A nanobody against Immunity protein 74

The starting design is a nanobody that sits with all three CDR loops on Immunity protein 74 from Bacteroidota, spanning a helix and the strands beside it. Every structure and outcome here is computed, and none rests on a binding measurement.

Target: MKVEYSILTPSTMKIIVDNKKEMYIQGEGTTEPKFYADIDSIKNWEPPYEQEPITENEKKEIISSIEKASKKGKIPIIFD

Starting binder: QVQLVETGGGLVQPGGSLRLSCTASGFTFDFYLMNWVRQAPGKGLEWLSSINSDSIFILYADSVKGRFTISRDNAKNTLYLQMNSLQPDDTAVYFCAKRRRPGRPGDYAYWGQGTQVTVSS

Predicted complex (target, then binder):
Amino acid sequence: MKVEYSILTPSTMKIIVDNKKEMYIQGEGTTEPKFYADIDSIKNWEPPYEQEPITENEKKEIISSIEKASKKGKIPIIFD
Amino acid sequence: QVQLVETGGGLVQPGGSLRLSCTASGFTFDFYLMNWVRQAPGKGLEWLSSINSDSIFILYADSVKGRFTISRDNAKNTLYLQMNSLQPDDTAVYFCAKRRRPGRPGDYAYWGQGTQVTVSS
């Protein structure tokens, strides 16, 4: 699974899986800086994939991949 | 349905140590950042420490940094707090908690019943 992400606003993050499926999730950026991503906003893929469920294993893989990648970057992303 | 149960509190002398445990059920524990908070007599809630799902982000309040160590065992749905060099000011009821909104201190969706820690000579 290939997971990419970007912080779009102080409260919104975009996630792209396998260069194909996208989602937008909520969070809170801080001045430390950190971005606290809302686990419970992980709900549905954007069209045309909105009918595909996000499995528990897929959700765990997405979270782990982003947290690990962001630890090396400028803004740690911490799912909360 | 959601349950958080803290154990391991007690009476200790200044300089002593305790290890707190929190067992979780009714939600997918290993998804969530978990917190330890405490409430001293007559005071509000004080956030102490947070640990994310796979333990790569660990945060401490300045008041406990270097003395307390948070950890988790996701296979056992259990959160831990090792408390060393305890002082009378550490006397409080200690709670494990899941935050209601990401990054917002003082706003918790789920709490345990708490475990009393008393530090007294």

Numbering is sequential along each chain, not an antibody scheme. The binder's Asp30 and Phe31 in CDR1 meet the target helix around Lys60, while its Asn52, Ile56 and Phe57 in CDR2 gather farther along, around target Glu67. Binder Tyr32 lies against target Ile39 and Asp40. Over the strands, the binder's Leu33 joins Arg99, Pro102 and Gly103 of CDR3 around the target's C-terminal Asp80.

1. F31L, in CDR1, ranks better than the starting design. The phenylalanine rests against Glu56, Lys59 and Lys60 of the target helix, and leucine keeps the lysines while giving up Glu56. A smaller aliphatic group probably fits their hydrocarbon stems more comfortably than a rigid ring does. This mutant becomes the running best.

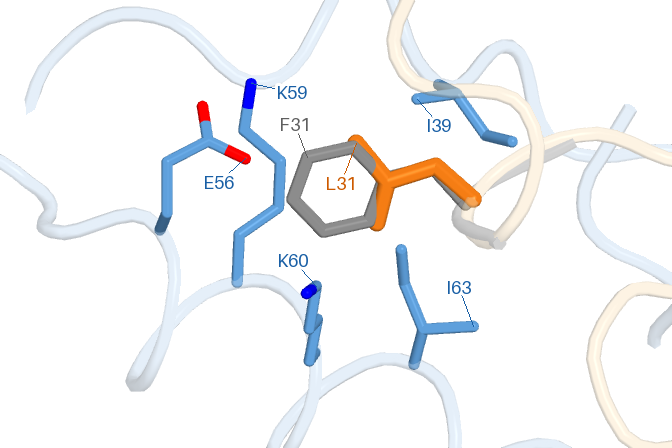
F31L near target Glu56, Lys59 and Lys60, with the old side chain gray, the new one orange and target residues blue. In every panel, a dashed line is a polar contact in that particular model; a bond that most other predictions lack is treated as absent in the text.

2. R99F, in CDR3, ranks far worse than the running best. Arginine lies against target Asp80 and forms a salt bridge with it, whereas the mutant cannot be placed reliably on the target. Phenylalanine offers bulk but no charge, so the likely cost is a carboxylate left without its partner.

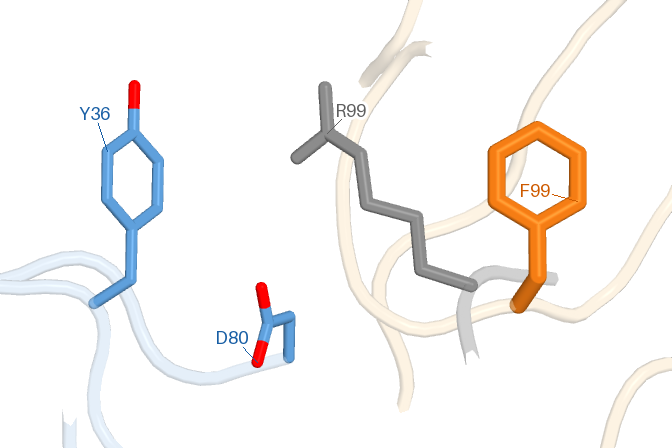
R99F beside target Tyr36 and Asp80.

3. I56Q, in CDR2, is predicted to impair binding severely. Isoleucine covers target Glu67, Lys68 and Lys71, with a backbone hydrogen bond to Lys71; glutamine only grazes that lysine. The binder's neighbouring Phe57 also leaves target Glu67, Lys71 and Pro76 for Lys34 and Tyr36. This suggests that the hydrophobic isoleucine holds this stretch of the loop against the helix.

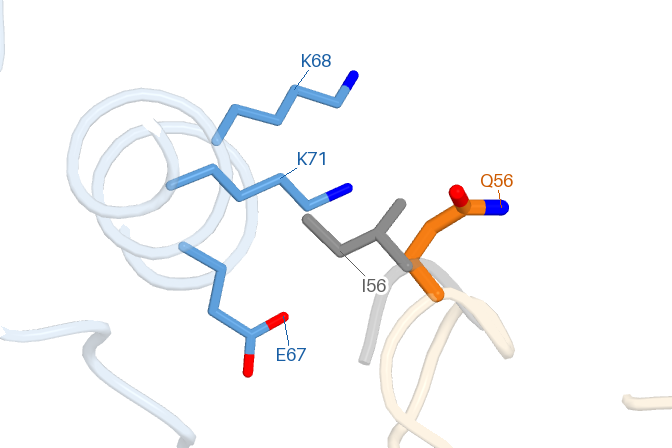
I56Q with target Glu67, Lys68 and Lys71.

4. With L33E, in CDR1, predicted affinity is much lower. Leucine sits against target Asp80, and with glutamate there the model finds no convincing arrangement of the complex. Repulsion between neighbouring carboxylates plausibly adds to the loss of leucine's packing.

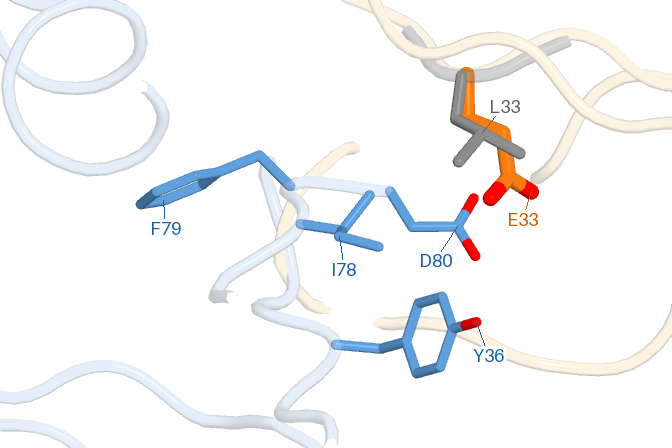
L33E laid onto the earlier design's pose, with target Tyr36, Ile78, Phe79 and Asp80.

5. L33A also gives a far poorer predicted binder. Alanine removes most of the side chain that reaches target Asp80, and the binder's placement becomes uncertain. No charge is introduced this time, so leucine's bulk appears to matter in its own right.

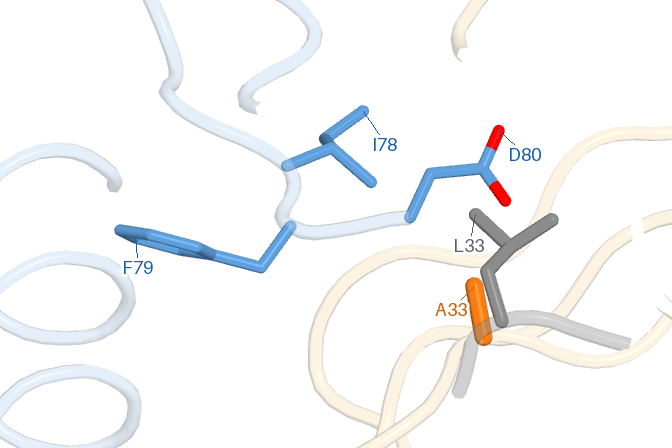
L33A near target Ile78, Phe79 and Asp80.

6. For L33I, the predicted effect is strongly negative. Isoleucine matches leucine in size and is similarly hydrophobic, yet the fit against target Asp80 gives way to an unreliable complex. Moving the branch next to the backbone may spoil either that contact or the loop's own conformation. The binder keeps Leu33.

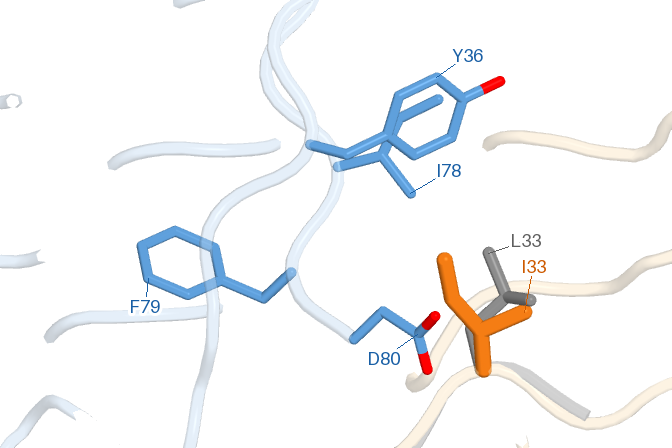
L33I alongside target Tyr36, Ile78, Phe79 and Asp80.

7. N52T, in CDR2, is predicted to improve binding. Threonine preserves asparagine's hydrogen bond to target Glu67 and also nestles against that residue. Nearby, binder Asp54 no longer sits close to the like charge of Glu67 and gains a hydrogen bond to target Ser64, which binder Ile56 now touches too. The compact side chain seems to seat the whole loop better, and the change is carried forward with F31L.

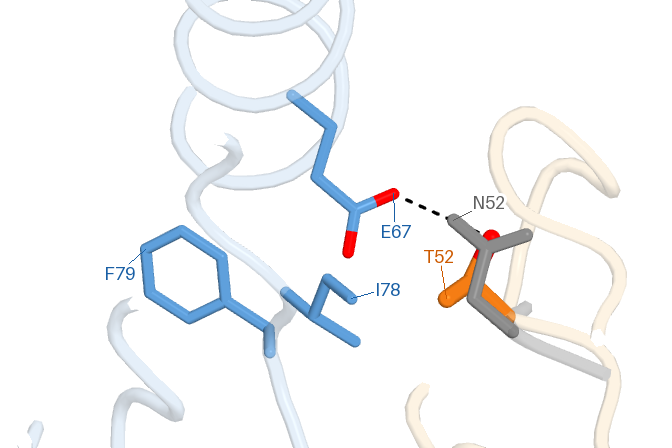
N52T with target Glu67, Ile78 and Phe79.

8. T52I ranks far worse than the new running best. It replaces the threonine hydroxyl with an ethyl group, leaving a side chain that cannot hydrogen-bond to target Glu67, and no dependable binding mode emerges. Extra hydrocarbon beside a carboxylate is probably a poor trade for that bond.

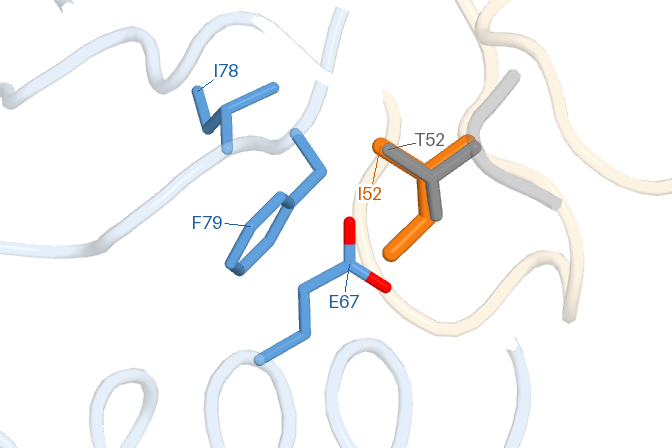
T52I beside target Glu67, Ile78 and Phe79.

9. T28K, in CDR1, lowers predicted affinity sharply. In the running best, this threonine touches target Glu56 and hydrogen-bonds to it. Lysine might look like a natural partner for glutamate, but the mutant has no well-defined position on the target. The site may need a short polar group more than a long, flexible cation.

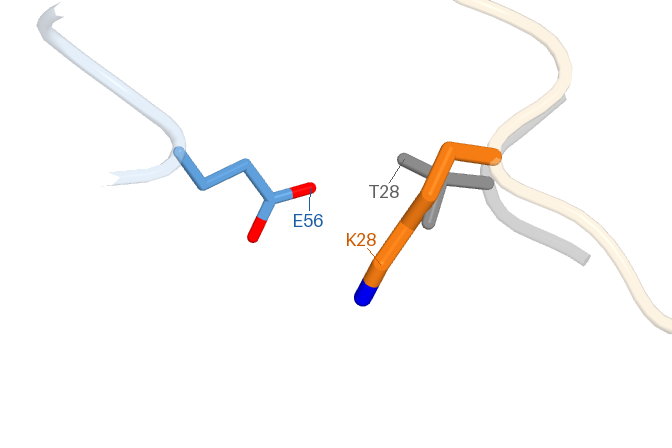
T28K next to target Glu56.

10. L31F, which restores the starting residue, ranks worse. Leucine at this stage contacts target Lys59, Lys60 and Ile63; phenylalanine regains Glu56 but loses the hydrophobic contact with Ile63. The preference for leucine therefore holds with either asparagine or threonine at binder position 52, and Leu31 stays.

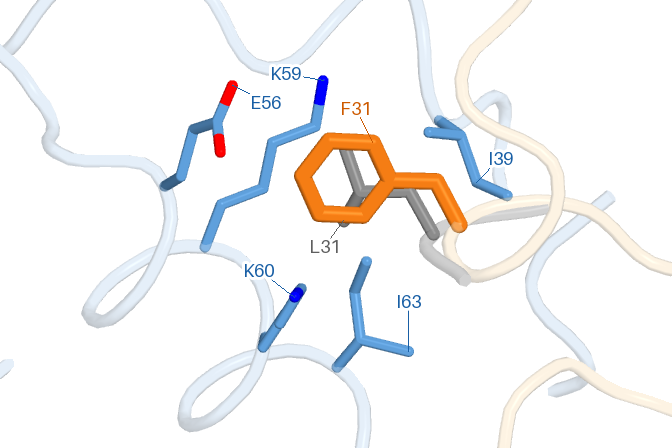
L31F among target Glu56, Lys59, Lys60 and Ile63.

11. S53L, in CDR2, leaves predicted binding essentially unchanged. Serine only brushes target Ile63, while leucine lies against both Ile63 and Lys60. The contacts do not explain why the added packing brings no gain, and the running best keeps its serine.

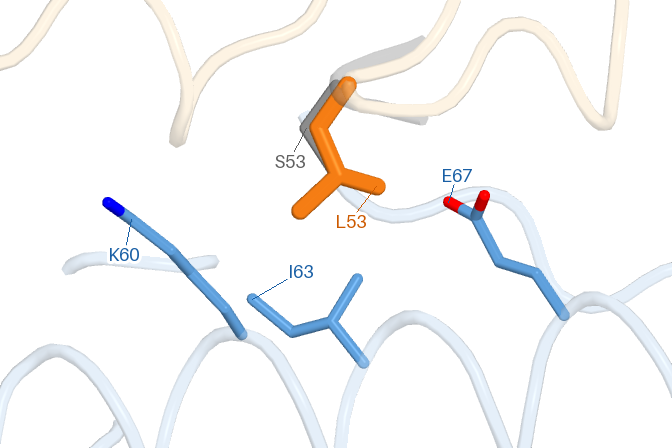
S53L with target Lys60, Ile63 and Glu67.

12. T52L makes a much poorer predicted binder. Threonine's hydroxyl is again unavailable to target Glu67, and the model cannot settle on a complex. Since leucine and isoleucine fare alike here, the trouble is more likely their nonpolar bulk than where they branch.

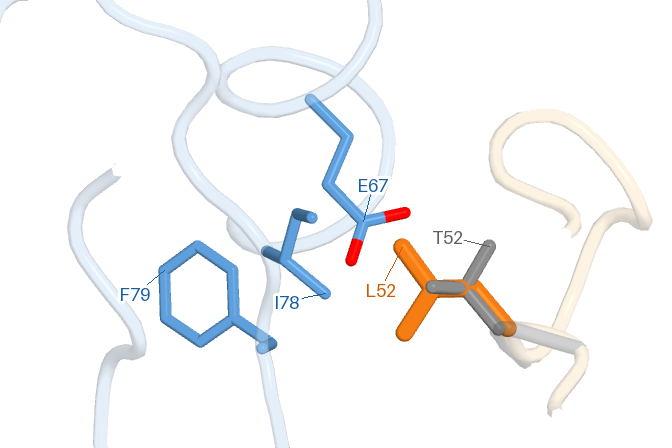
T52L laid onto the earlier design's pose, with target Glu67, Ile78 and Phe79.

13. L33N has a large negative predicted effect. Asparagine branches at the same carbon as leucine but is smaller and polar, and once it replaces the leucine against target Asp80, the docking is unreliable. Taken with the other mutants here, this points to a need for both leucine's shape and its hydrophobicity.

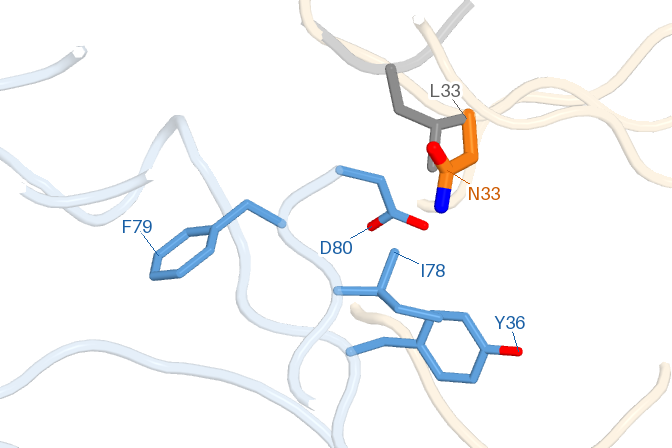
L33N near target Tyr36, Ile78, Phe79 and Asp80.

14. I56K is predicted to impair binding greatly. Isoleucine now lies across target Ser64, Glu67 and Lys68, its backbone still bonded to Lys71, whereas the mutant yields no trustworthy placement. Lysine could in principle pair with Glu67, but it would also approach the target's lysines. As with glutamine, losing a compact hydrophobic side chain is probably costly.

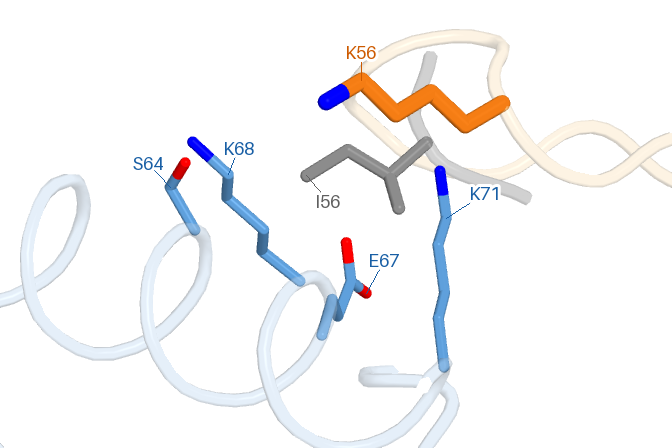
I56K with target Ser64, Glu67, Lys68 and Lys71.

15. R99H ranks far worse. Histidine still touches target Asp80 but, being shorter and mostly neutral, makes no salt bridge. Other contacts go too: binder Tyr32 loses its packing with target Asp40, binder Pro102 leaves target Asp38, and the backbone of binder Gly103 releases Asp80. The arginine appears to organise the interface around it.

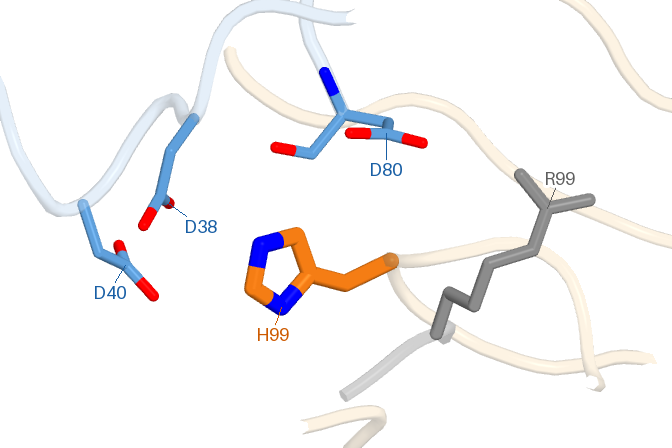
R99H beside target Asp38, Asp40 and Asp80.

16. With D54S, in CDR2, predicted affinity is higher. Aspartate forms a salt bridge with target Lys60 and a hydrogen bond to Ser64, while serine hardly reaches Ser64, so the contacts alone do not account for the gain. One possibility is that a small neutral group costs less to desolvate and takes negative charge away from the region of target Glu67. The change joins the running best.

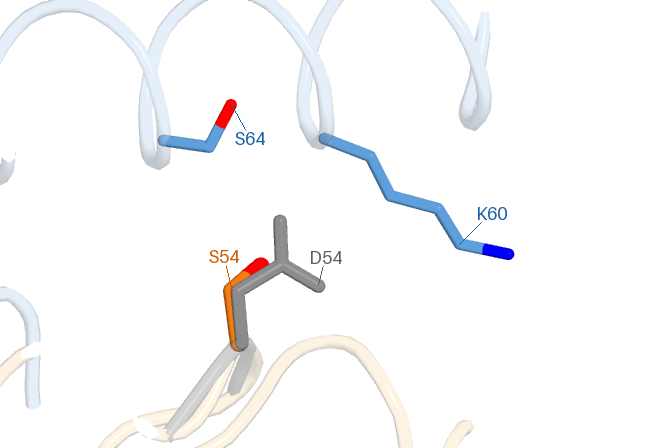
D54S near target Lys60 and Ser64.

17. G103W, in CDR3, is a far poorer predicted binder. Tryptophan finds packing against target Glu28 and Tyr36, and binder Asp30 gains some with target Lys60. However, glycine's backbone hydrogen bond to target Asp80 is gone, and binder Pro102 comes off Tyr36. The large ring probably keeps the loop from approaching as it does with glycine.

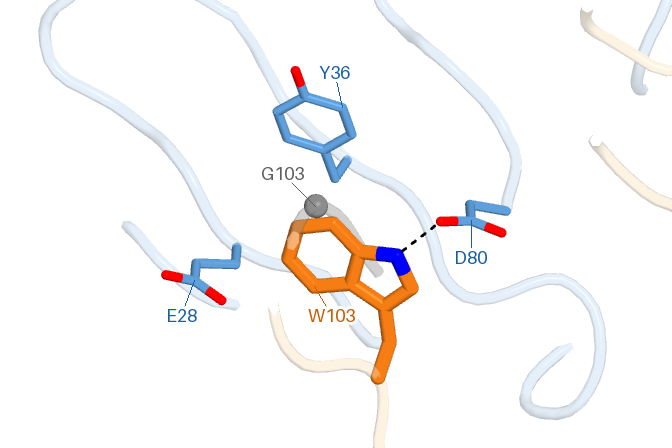
G103W with the old binder laid onto the new pose, showing target Glu28, Tyr36 and Asp80.

18. The predicted effect of R99N is strongly negative. Asparagine hydrogen-bonds to target Asp40 instead of pairing with Asp80. CDR3 rearranges, its Arg101 picking up target Glu28 and Tyr36, while its Pro102 loses target Asp38 and Asp80 and its Gly103 loses the backbone bond. The new contacts apparently cannot replace the grip on Asp80.

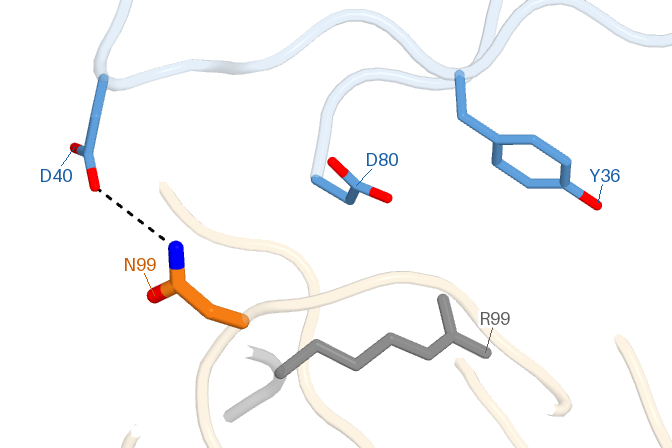
R99N with target Tyr36, Asp40 and Asp80.

19. R99L gives much lower predicted affinity. Where arginine pairs with target Asp80, leucine makes no lasting contact, and binder Pro102 separates from target Tyr36, Asp38 and Asp80. The binder's Thr28, Asp30 and Arg100 gain packing with target Glu56, Lys60 and Asp38, respectively, without making up the loss. Hydrocarbon alone seems unable to stand in for arginine's reach and charge.

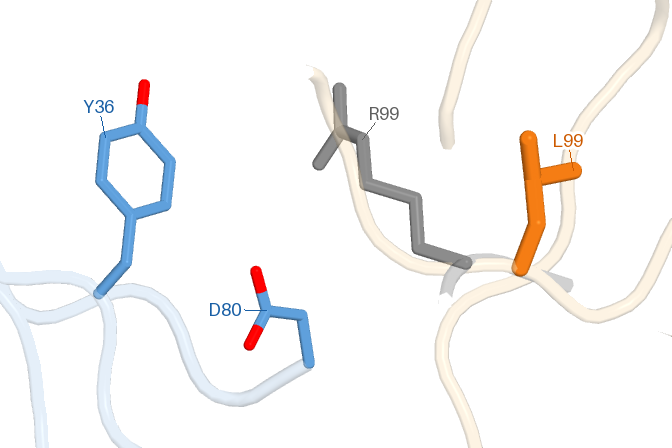
R99L beside target Tyr36 and Asp80.

The best design overall is mutant 16, which carries F31L, N52T and D54S. It ranks far better than the start, and its interface is predicted with confidence.

Final binder: QVQLVETGGGLVQPGGSLRLSCTASGFTFDLYLMNWVRQAPGKGLEWLSSITSSSIFILYADSVKGRFTISRDNAKNTLYLQMNSLQPDDTAVYFCAKRRRPGRPGDYAYWGQGTQVTVSS

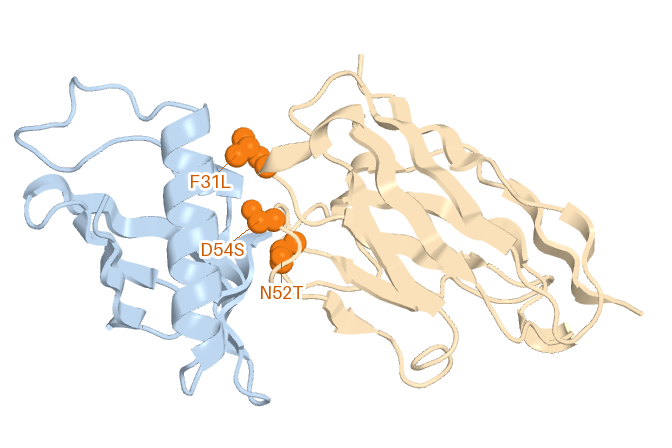
The whole final complex, with the target pale blue, the binder pale orange and side chains that differ from the start as orange spheres.

On the target's strands, the predictions favor a binder that encloses Asp80. That takes a long, positive side chain at binder position 99, where Phe, His, Asn and Leu all fall far short of arginine. It also takes leucine at 33, where even isoleucine is a poor substitute, and a close-fitting Pro102 and Gly103, with the glycine backbone bonded to the target and no bulky ring in its place.

Along the target helix, they favor compact side chains. The binder does best with leucine at 31 against target Lys59 and Lys60, threonine at 28 and 52 to hydrogen-bond to target Glu56 and Glu67, isoleucine at 56, and neutral serine rather than aspartate at 54. Binder position 53 takes serine or leucine about equally well. The binder's Asp30, Tyr32, Phe57 and Arg104 also contact the target, though no mutant tests them.

The changes to avoid, by these predictions, are nonpolar bulk at binder position 52, long polar or charged side chains at 56, and lysine at 28 despite the acidic residue opposite. Extra contacts do not by themselves raise predicted affinity, and the favored designs refine the fit to the helix while keeping the arrangement around target Asp80 intact.